The target is the molybdopterin synthase sulfur carrier subunit from Synechococcales.

Target sequence: MAVSADLPSQVQVRLFAGLREAMGWSEQLVELAPAADATPHQLWRQLGLQPAHPPAGVRVAINQQFATWDASLAAGDELAFLPPISGG

Starting nanobody, numbered sequentially along the chain: EVQLVESGGGLVQPGRSLTLSCAASGFTGRILLSGWYRQAPGKQRELVAAIDDERTAYADSVKGRFTISRDNAKNSIYLQMNSLRPEDTALYYCARFTGGYWGGLKGYWGQGTQVTVSS

Here is the predicted structure of the unmutated complex.
């Protein structure tokens, strides 16, 4: 079922420290492609973040809750990326 | 010398609250991210909550019950743990992170404070 295929859906994307410094921005509003499932993996690619395949250890949070890279995003969600962390 | 001093753990009954504290000293670089991790016996260490200058995030199992906060004047972070459950029993570690390479972070860890939730 094509649900409002022409109606834009938006997600607020935010970067935690580390990624914020590396990318040079802290937040962007991103419009989701119609007819495609929106996931953190898809938005990473859509934003052109480097490297194009997220490095191991980058974590995602949706609405301040850690989530998987394949989780579904909905209009109005906040998606955050957290940097890789080396153990001490 | 970097030091992280954790406190506030203990034995409590289910449904009760605890506040964990972690004071940091000896850092020469800027702390970019801080967090609380926990490790129960036989399980892998898991990230419970993270905080930076603008944002927080939580593990699914604690969201709505735990709150991370920071006091920069005291160079400290806190974990308010409400509605504790037996499955929250673990050794809780404070972690503080400075810059590393390519957006990654170098971590510094406390020795942990035990939280035990049982009747």
């Amino acid at each position: 079922m094509a649900v409002s295929a022409d109606l834009p859906s938006q997600v607020q994307v935010r970067l935690f420290a580390g990624l914020r410094e590396a990318m040079g921005w802290s937040e962007q509003l991103v419009e989701l492609a119609p007819a495609a499932d929106a996931t953190p993996h898809q938005l990473w690619r859509q934003l052109g973040l480097q490297p194009a395949h997220p490095p191991a250890g980058v974590r995602v949070a949706i609405n301040q809750q850690f989530a998987t890279w394949d989780a579904s995003l909905a209009a109005g969600d906040e998606l955050a990326f957290l940097p890789p962390i080396s153990g001490g | 010398e970097v030091q992280l001093v954790e406190s506030g753990g203990g034995l409590v009954q289910p449904g009760r609250s605890l506040t964990l504290s972690c004071a940091a000293s000896g850092f020469t670089g800027r702390i970019l991210l801080s967090g609380w991790y926990r490790q129960a016996p036989g399980k892998q260490r898991e990230l419970v909550a993270a905080i930076d200058d603008e944002r927080t995030a939580y593990a699914d199992s604690v969201k709505g019950r735990f709150t991370i906060s920071r006091d920069n004047a005291k160079n400290s972070i806190y974990l308010q743990m409400n509605s504790l459950r037996p499955e929250d029993t673990a050794l809780y570690y404070c972690a503080r992170f400075t810059g590393g390479y390519w957006g990654g972070l170098k971590g510094y860890w406390g020795q942990g404070t035990q939280v035990t939730v049982s009747s």

All structures and binding outcomes here are computed predictions, not measurements.

Real talk: is the binder mutation E54→L, in CDR2, bad news for binding? No, the predicted effect is about neutral, and the starting design remains the running best. The glutamate only grazes target R20 and S26, while leucine rests against R20. That extra contact brings no clear benefit, perhaps because it costs a negative charge near an arginine.

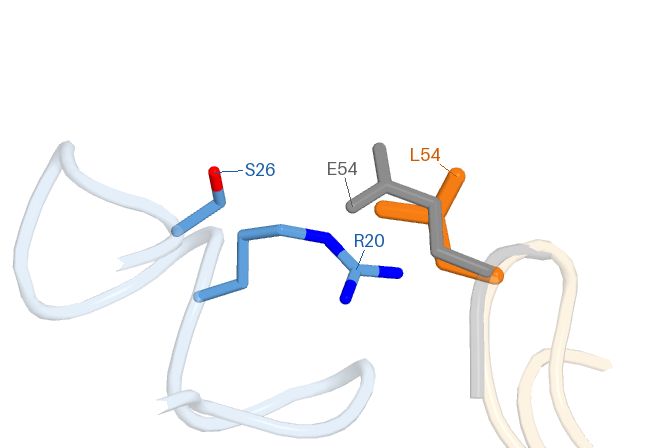
E54→L beside target R20 and S26, with the old side chain gray, the new one orange and target residues blue. These views use one predicted model apiece and draw its polar contacts as dashes; the text counts only contacts that most of the models share.

How would binding shift if the binder took on D52→L in CDR2? It would likely weaken sharply. The aspartate lies against target F16 and A17, hydrogen-bonds to the A17 backbone and forms a salt bridge with R20. Leucine is similar in size but can make neither polar interaction, which may be why the variant has no reliably modelled position on the target.

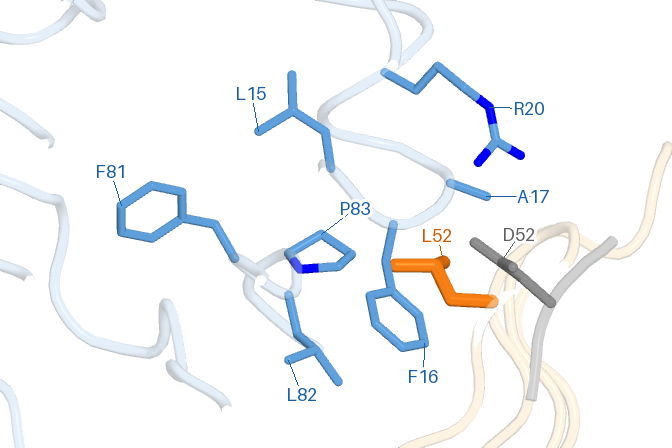
D52→L laid onto the earlier pose, near target F16, A17 and R20.

Is R55→M, also in CDR2, an upgrade over the running best? Yes, it is a predicted upgrade, and it carries forward. The arginine hydrogen-bonds to the backbone of target L15 and S26 and pairs with E27, but it also sits near the positive charges of target R14 and R20. Methionine gives up those polar links while keeping the packing against R14, L15 and F16, and binder E54 gains a salt bridge to R14. Relief from repulsion seems to outweigh the lost bonds.

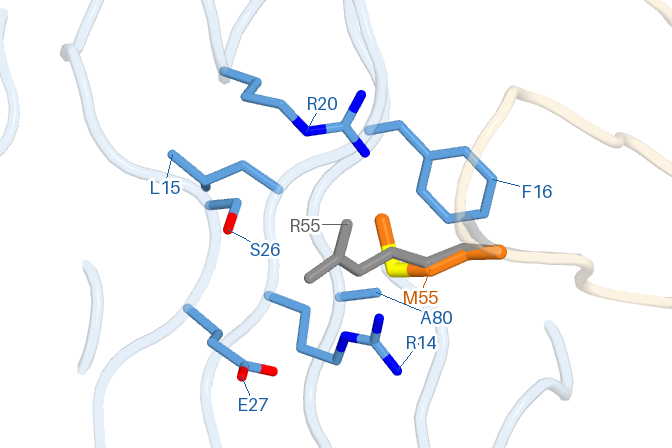
R55→M among target R14, L15, F16, R20 and E27.

Would you keep or drop a variant with D52→R in the binder? Drop it; predicted binding suffers badly, and no dependable complex emerges. A long, positive side chain replaces the short acid that paired with target R20, so repulsion and crowding are both plausible causes.

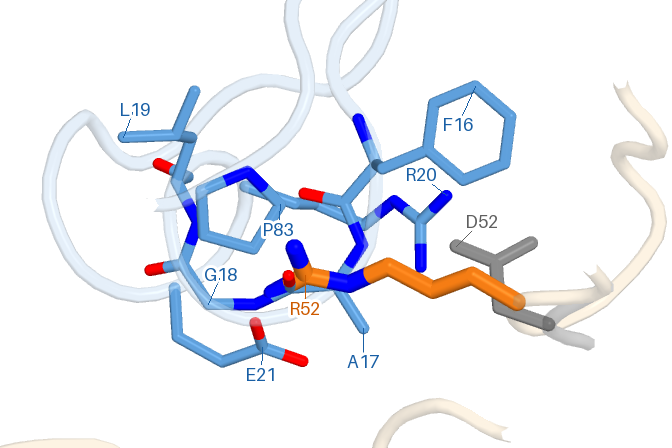
D52→R superimposed on the earlier pose, with target F16, A17, R20 and E21.

Is the CDR2 pair E54→R and M55→G bad news for binding? Yes, it is predicted to be far worse, with no clear way to dock. In the running best, binder E54 forms salt bridges with target R14 and R20, and M55 lies across target R14, L15 and F16. Arginine reverses the charge and glycine removes the packing side chain. Either could be damaging, and this round cannot separate them.

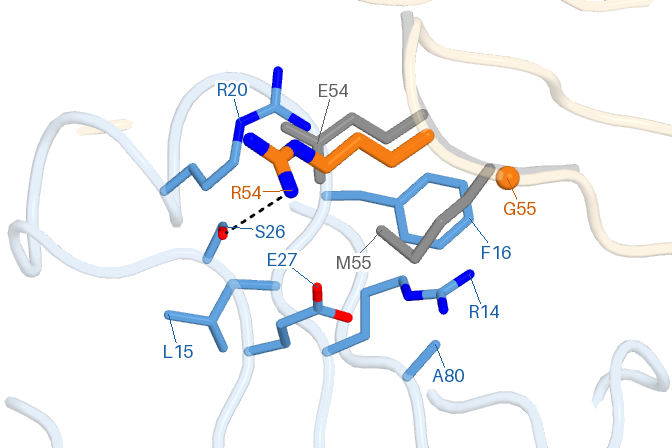
E54→R and M55→G near target R14, L15, F16 and R20.

What would happen to binding if the binder took on M55→D alone? It would probably weaken greatly, and the modelled placement becomes uncertain. An acid may look attractive beside target R14 and R20, but aspartate is short and costly to strip of water. Both arginine and methionine reach across target L15 and F16, which suggests that this position needs a long side chain with nonpolar surface.

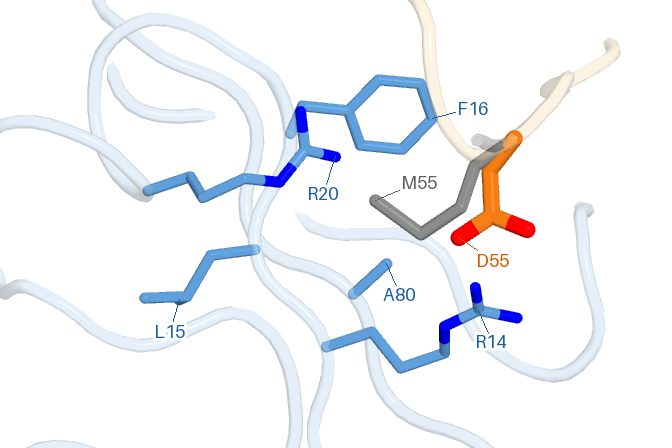
M55→D laid onto the earlier pose, beside target R14, L15, F16 and R20.

Is A50→Y, in the binder's CDR2, an upgrade? No, it is a large predicted downgrade. Alanine only brushes target F16, F66 and L82, whereas tyrosine presses against F66, L82 and I85. Although polar contacts appear elsewhere, binder L33 loses its packing with target P83, and binder D52 its packing with A17. The big ring may wedge neighbouring parts of the interface apart.

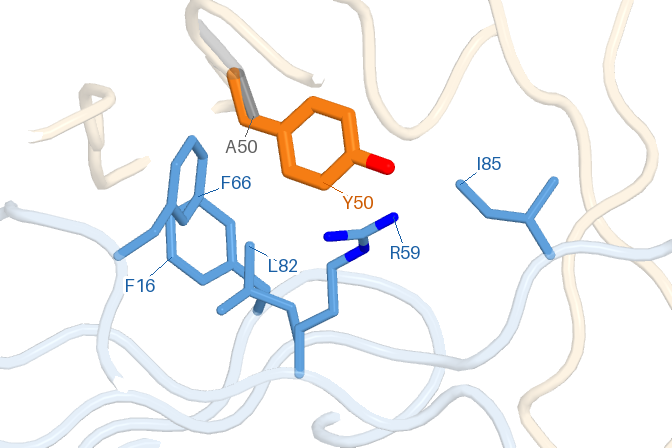
A50→Y with target F16, F66, L82 and I85.

Would you keep the binder's D52→E variant or drop it? Drop it; computed binding is much poorer. Glutamate preserves the aspartate's contacts with target F16, A17 and R20, so these do not explain the result. Some contacts form elsewhere, but binder E54 loses its salt bridge to R20 and binder L33 leaves target P83. The extra length may disturb the local fit, and with leucine and arginine also failing, position 52 appears to need both the charge and the size of aspartate.

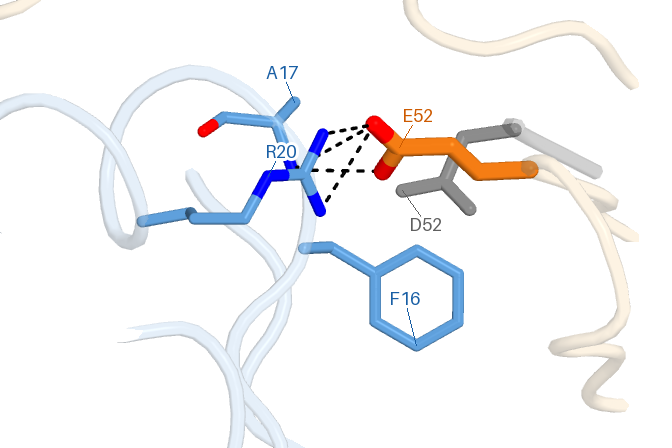
D52→E against target F16, A17 and R20.

Honestly, is T56→E in CDR2 together with F97→E in CDR3 bad news? No, good news: predicted binding rises, and both join the running best. Binder position 56 still only skims target F16 and Q64, and position 97 still leans on I85. Elsewhere, binder L33 adds packing with target A17 and I85, and binder R30 pairs with E21, while binder L105 gives up contacts with P83 and P84. The gain may come from this resettling, but neither mutation can claim it alone.

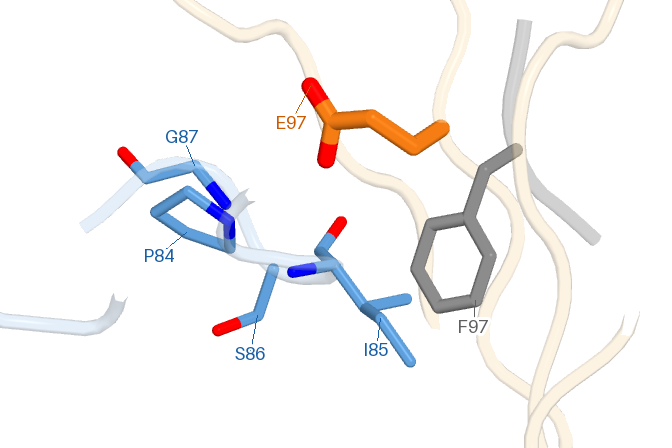
F97→E near target P84, I85, S86 and G87.

How would binding shift with T98→V in the binder's CDR3? It would likely weaken. Neither side chain holds a lasting contact with the target here, yet binder W102 loses its packing against target A22, M23 and Q50. Swapping a hydroxyl for a methyl group may alter how the loop sits, with consequences several residues away.

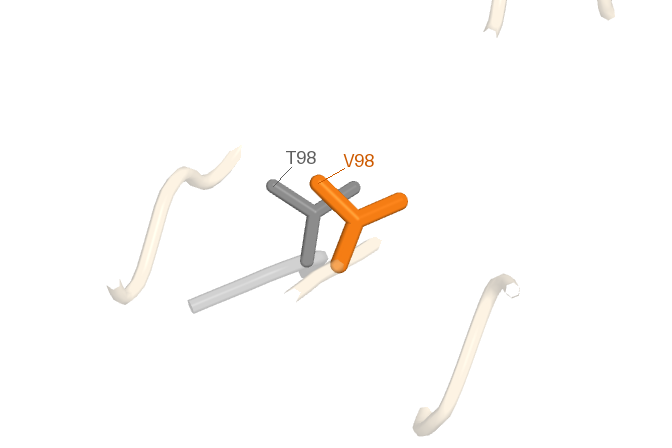
T98→V, with no target residue close enough to be drawn.

Is L33→K in CDR1, combined with R96→K, E97→S and W102→V in CDR3, an upgrade? No, it is a steep predicted downgrade that leaves no trustworthy bound structure. Binder L33 had nestled among target F16, A17, P83 and I85, a nonpolar setting that probably suits lysine poorly. However, binder E97 had also rested on I85, with R96 just brushing it, and W102 had covered target A22, M23 and Q50. The blame cannot be pinned on one mutation.

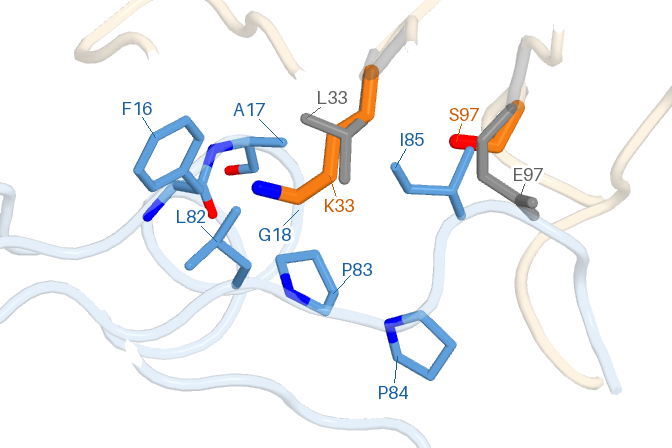
L33→K and E97→S laid onto the earlier pose, near target F16, A17, P83 and I85.

Would you keep or drop the CDR3 pair Y101→P and W102→F? Drop it; binding is expected to suffer. Binder Y101 lies against target L19, A22, M23 and P51 and hydrogen-bonds to the Q50 backbone, with W102 packing alongside. Proline scarcely reaches A22, and phenylalanine finds no stable contact. Losing this aromatic cover is the likely cost, though each mutation's share is unknown.

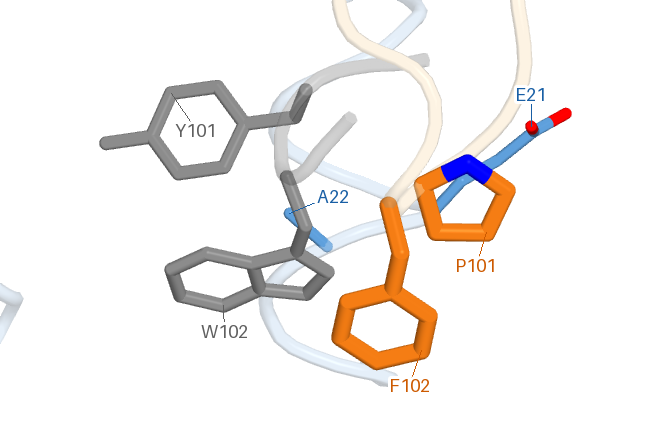
Y101→P and W102→F near target E21 and A22, with the old binder laid onto the new pose.

Do L32→V in CDR1 and A57→N in CDR2 spell trouble for binding? Yes, predicted binding falls a long way, and the binder cannot be placed with confidence. Its L32 had only light contact with target A17, G18 and E21, while A57 fitted against Q64 and F66. A larger, polar asparagine may not suit that close approach, although valine could also disturb CDR1.

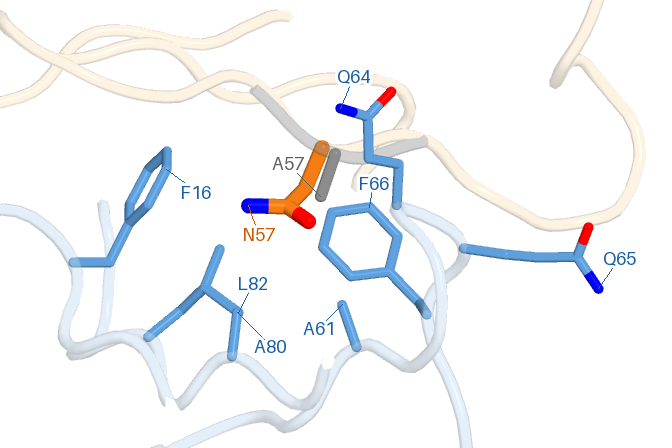
A57→N beside target F16, Q64, Q65 and F66.

How would binding respond if the binder took on S34→M in CDR1? It would probably strengthen, and this variant becomes the running best. Serine is at the edge of contact with target I85, and methionine makes no lasting contact, so the benefit looks indirect. In the binder framework, Y37 gains hydrogen bonds to target R59 and the I85 backbone, and K63 gains one to the N63 backbone. Other contacts go, including binder R30's salt bridge to E21. Methionine may adjust the nanobody's internal packing and thereby how its framework meets the target.

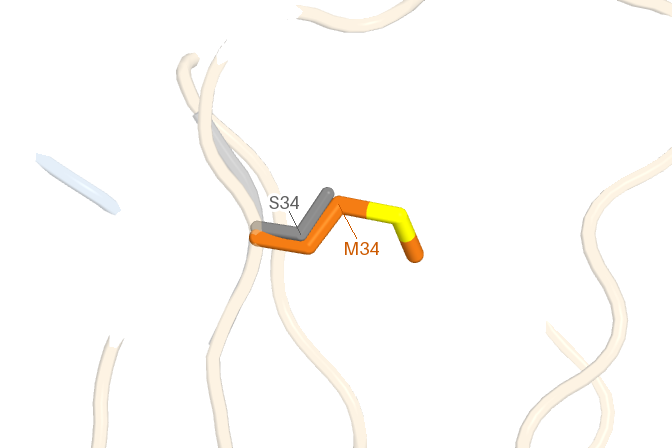
S34→M, with no target residue near enough to appear.

Is the CDR3 set T98→V, G99→P, G100→L and Y108→F an upgrade over the running best? Yes, it is a predicted upgrade, and all four carry forward. Binder V98 now packs against target P84 and shares a backbone hydrogen bond with it. L100 reaches the nonpolar target residues L19, P55 and P84, where glycine had no steady hold. P99 stays off the target but may stiffen the loop, and F108 keeps a backbone bond to target G88 while losing the one to G87. T98→V was unfavourable alone in an earlier design, so its effect may depend on its neighbours, or the other mutations may outweigh it.

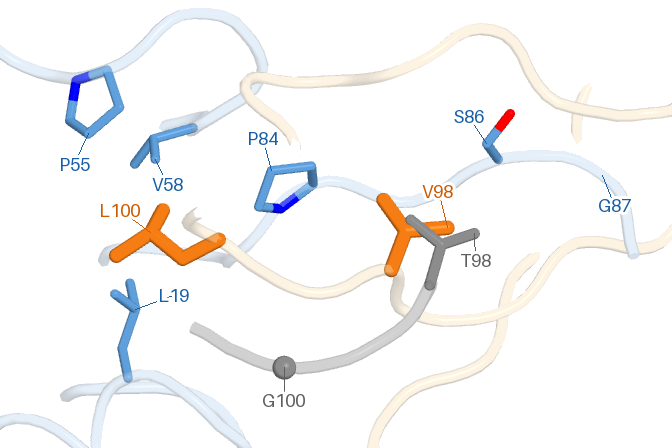
T98→V and G100→L with target L19, P55, P84 and S86.

Would you keep a variant with E56→T in CDR2 and E97→F, V98→T and F108→Y in CDR3, all returns to starting residues? Drop it; modelled binding is far worse. Binder position 97 trades a hydrogen bond to the target G18 backbone and packing with P83 for contact with I85. Positions 98 and 108 lose their backbone bonds to target P84 and G88, while 56 stays peripheral. The binder shifts on the target, and its Y37 loses the bonds to R59 and I85. The remodelled loop seems to work as a unit.

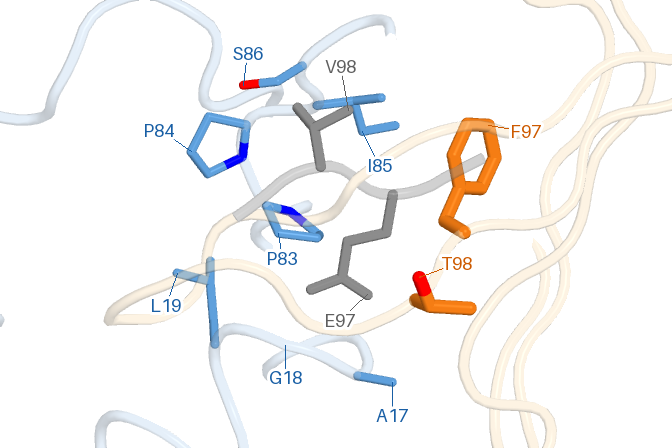
E97→F and V98→T near target G18, P83, P84 and I85.

Real talk: is F108→S in the binder's CDR3 bad news? No, predicted binding is about the same, and the running best keeps F108. Serine makes the same backbone hydrogen bond with target G88, and binder L4 picks up contact with G87. Because the bond uses main-chain atoms, the ring appears dispensable.

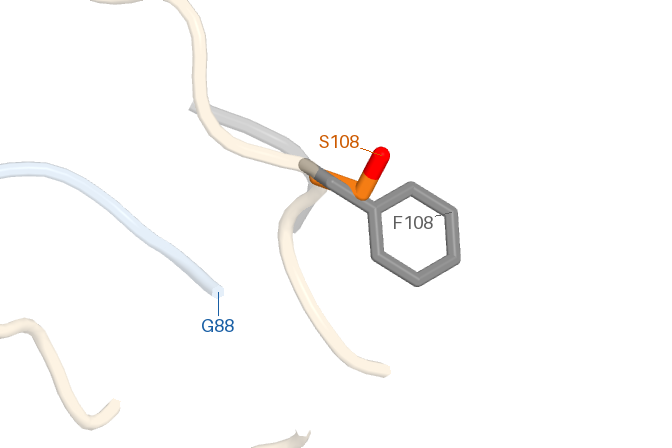
F108→S beside target G88.

The best design overall carries R55→M, T56→E, F97→E, S34→M, T98→V, G99→P, G100→L and Y108→F. It is predicted to bind far better than the start, with a confidently modelled interface.

Final sequence: EVQLVESGGGLVQPGRSLTLSCAASGFTGRILLMGWYRQAPGKQRELVAAIDDEMEAYADSVKGRFTISRDNAKNSIYLQMNSLRPEDTALYYCAREVPLYWGGLKGFWGQGTQVTVSS

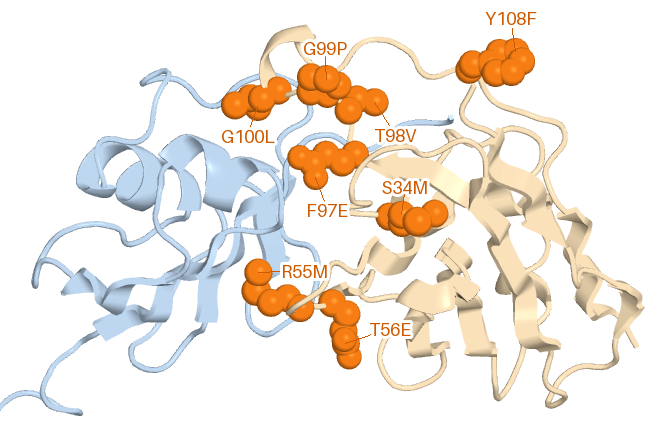
The final complex, with the target pale blue, the binder pale orange and side chains that differ from the start as orange spheres.

So what does this target want from a binder? Around target R14, F16 and R20, the predictions favor an acidic CDR2 with nonpolar support. That means aspartate specifically at 52, D53 and E54 to pair with the arginines, and a long, uncharged side chain such as methionine at 55. They also favor hydrophobic cover, with binder L33 on target F16, L82, P83 and I85, binder L47 on F66 and I85, and binder L100 on L19, P55 and P84.

Hydrogen bonds complete the modelled interface. Binder Y37 reaches target R59 and I85, while the binder's main chain pairs with the target's at Y58 (to Q64 and F66) and at R96, V98 and F108 (to S86, P84 and G88). For these backbone bonds, loop shape probably matters most, and position 108 tolerates a small polar residue.

The predictions argue against bulk at binder position 50, positive charge facing target R14 and R20, a short side chain at 55, and even a conservative replacement of D52. Less certainly, since the mutations came in groups, they also discourage a charge at 33 and a larger polar residue at 57.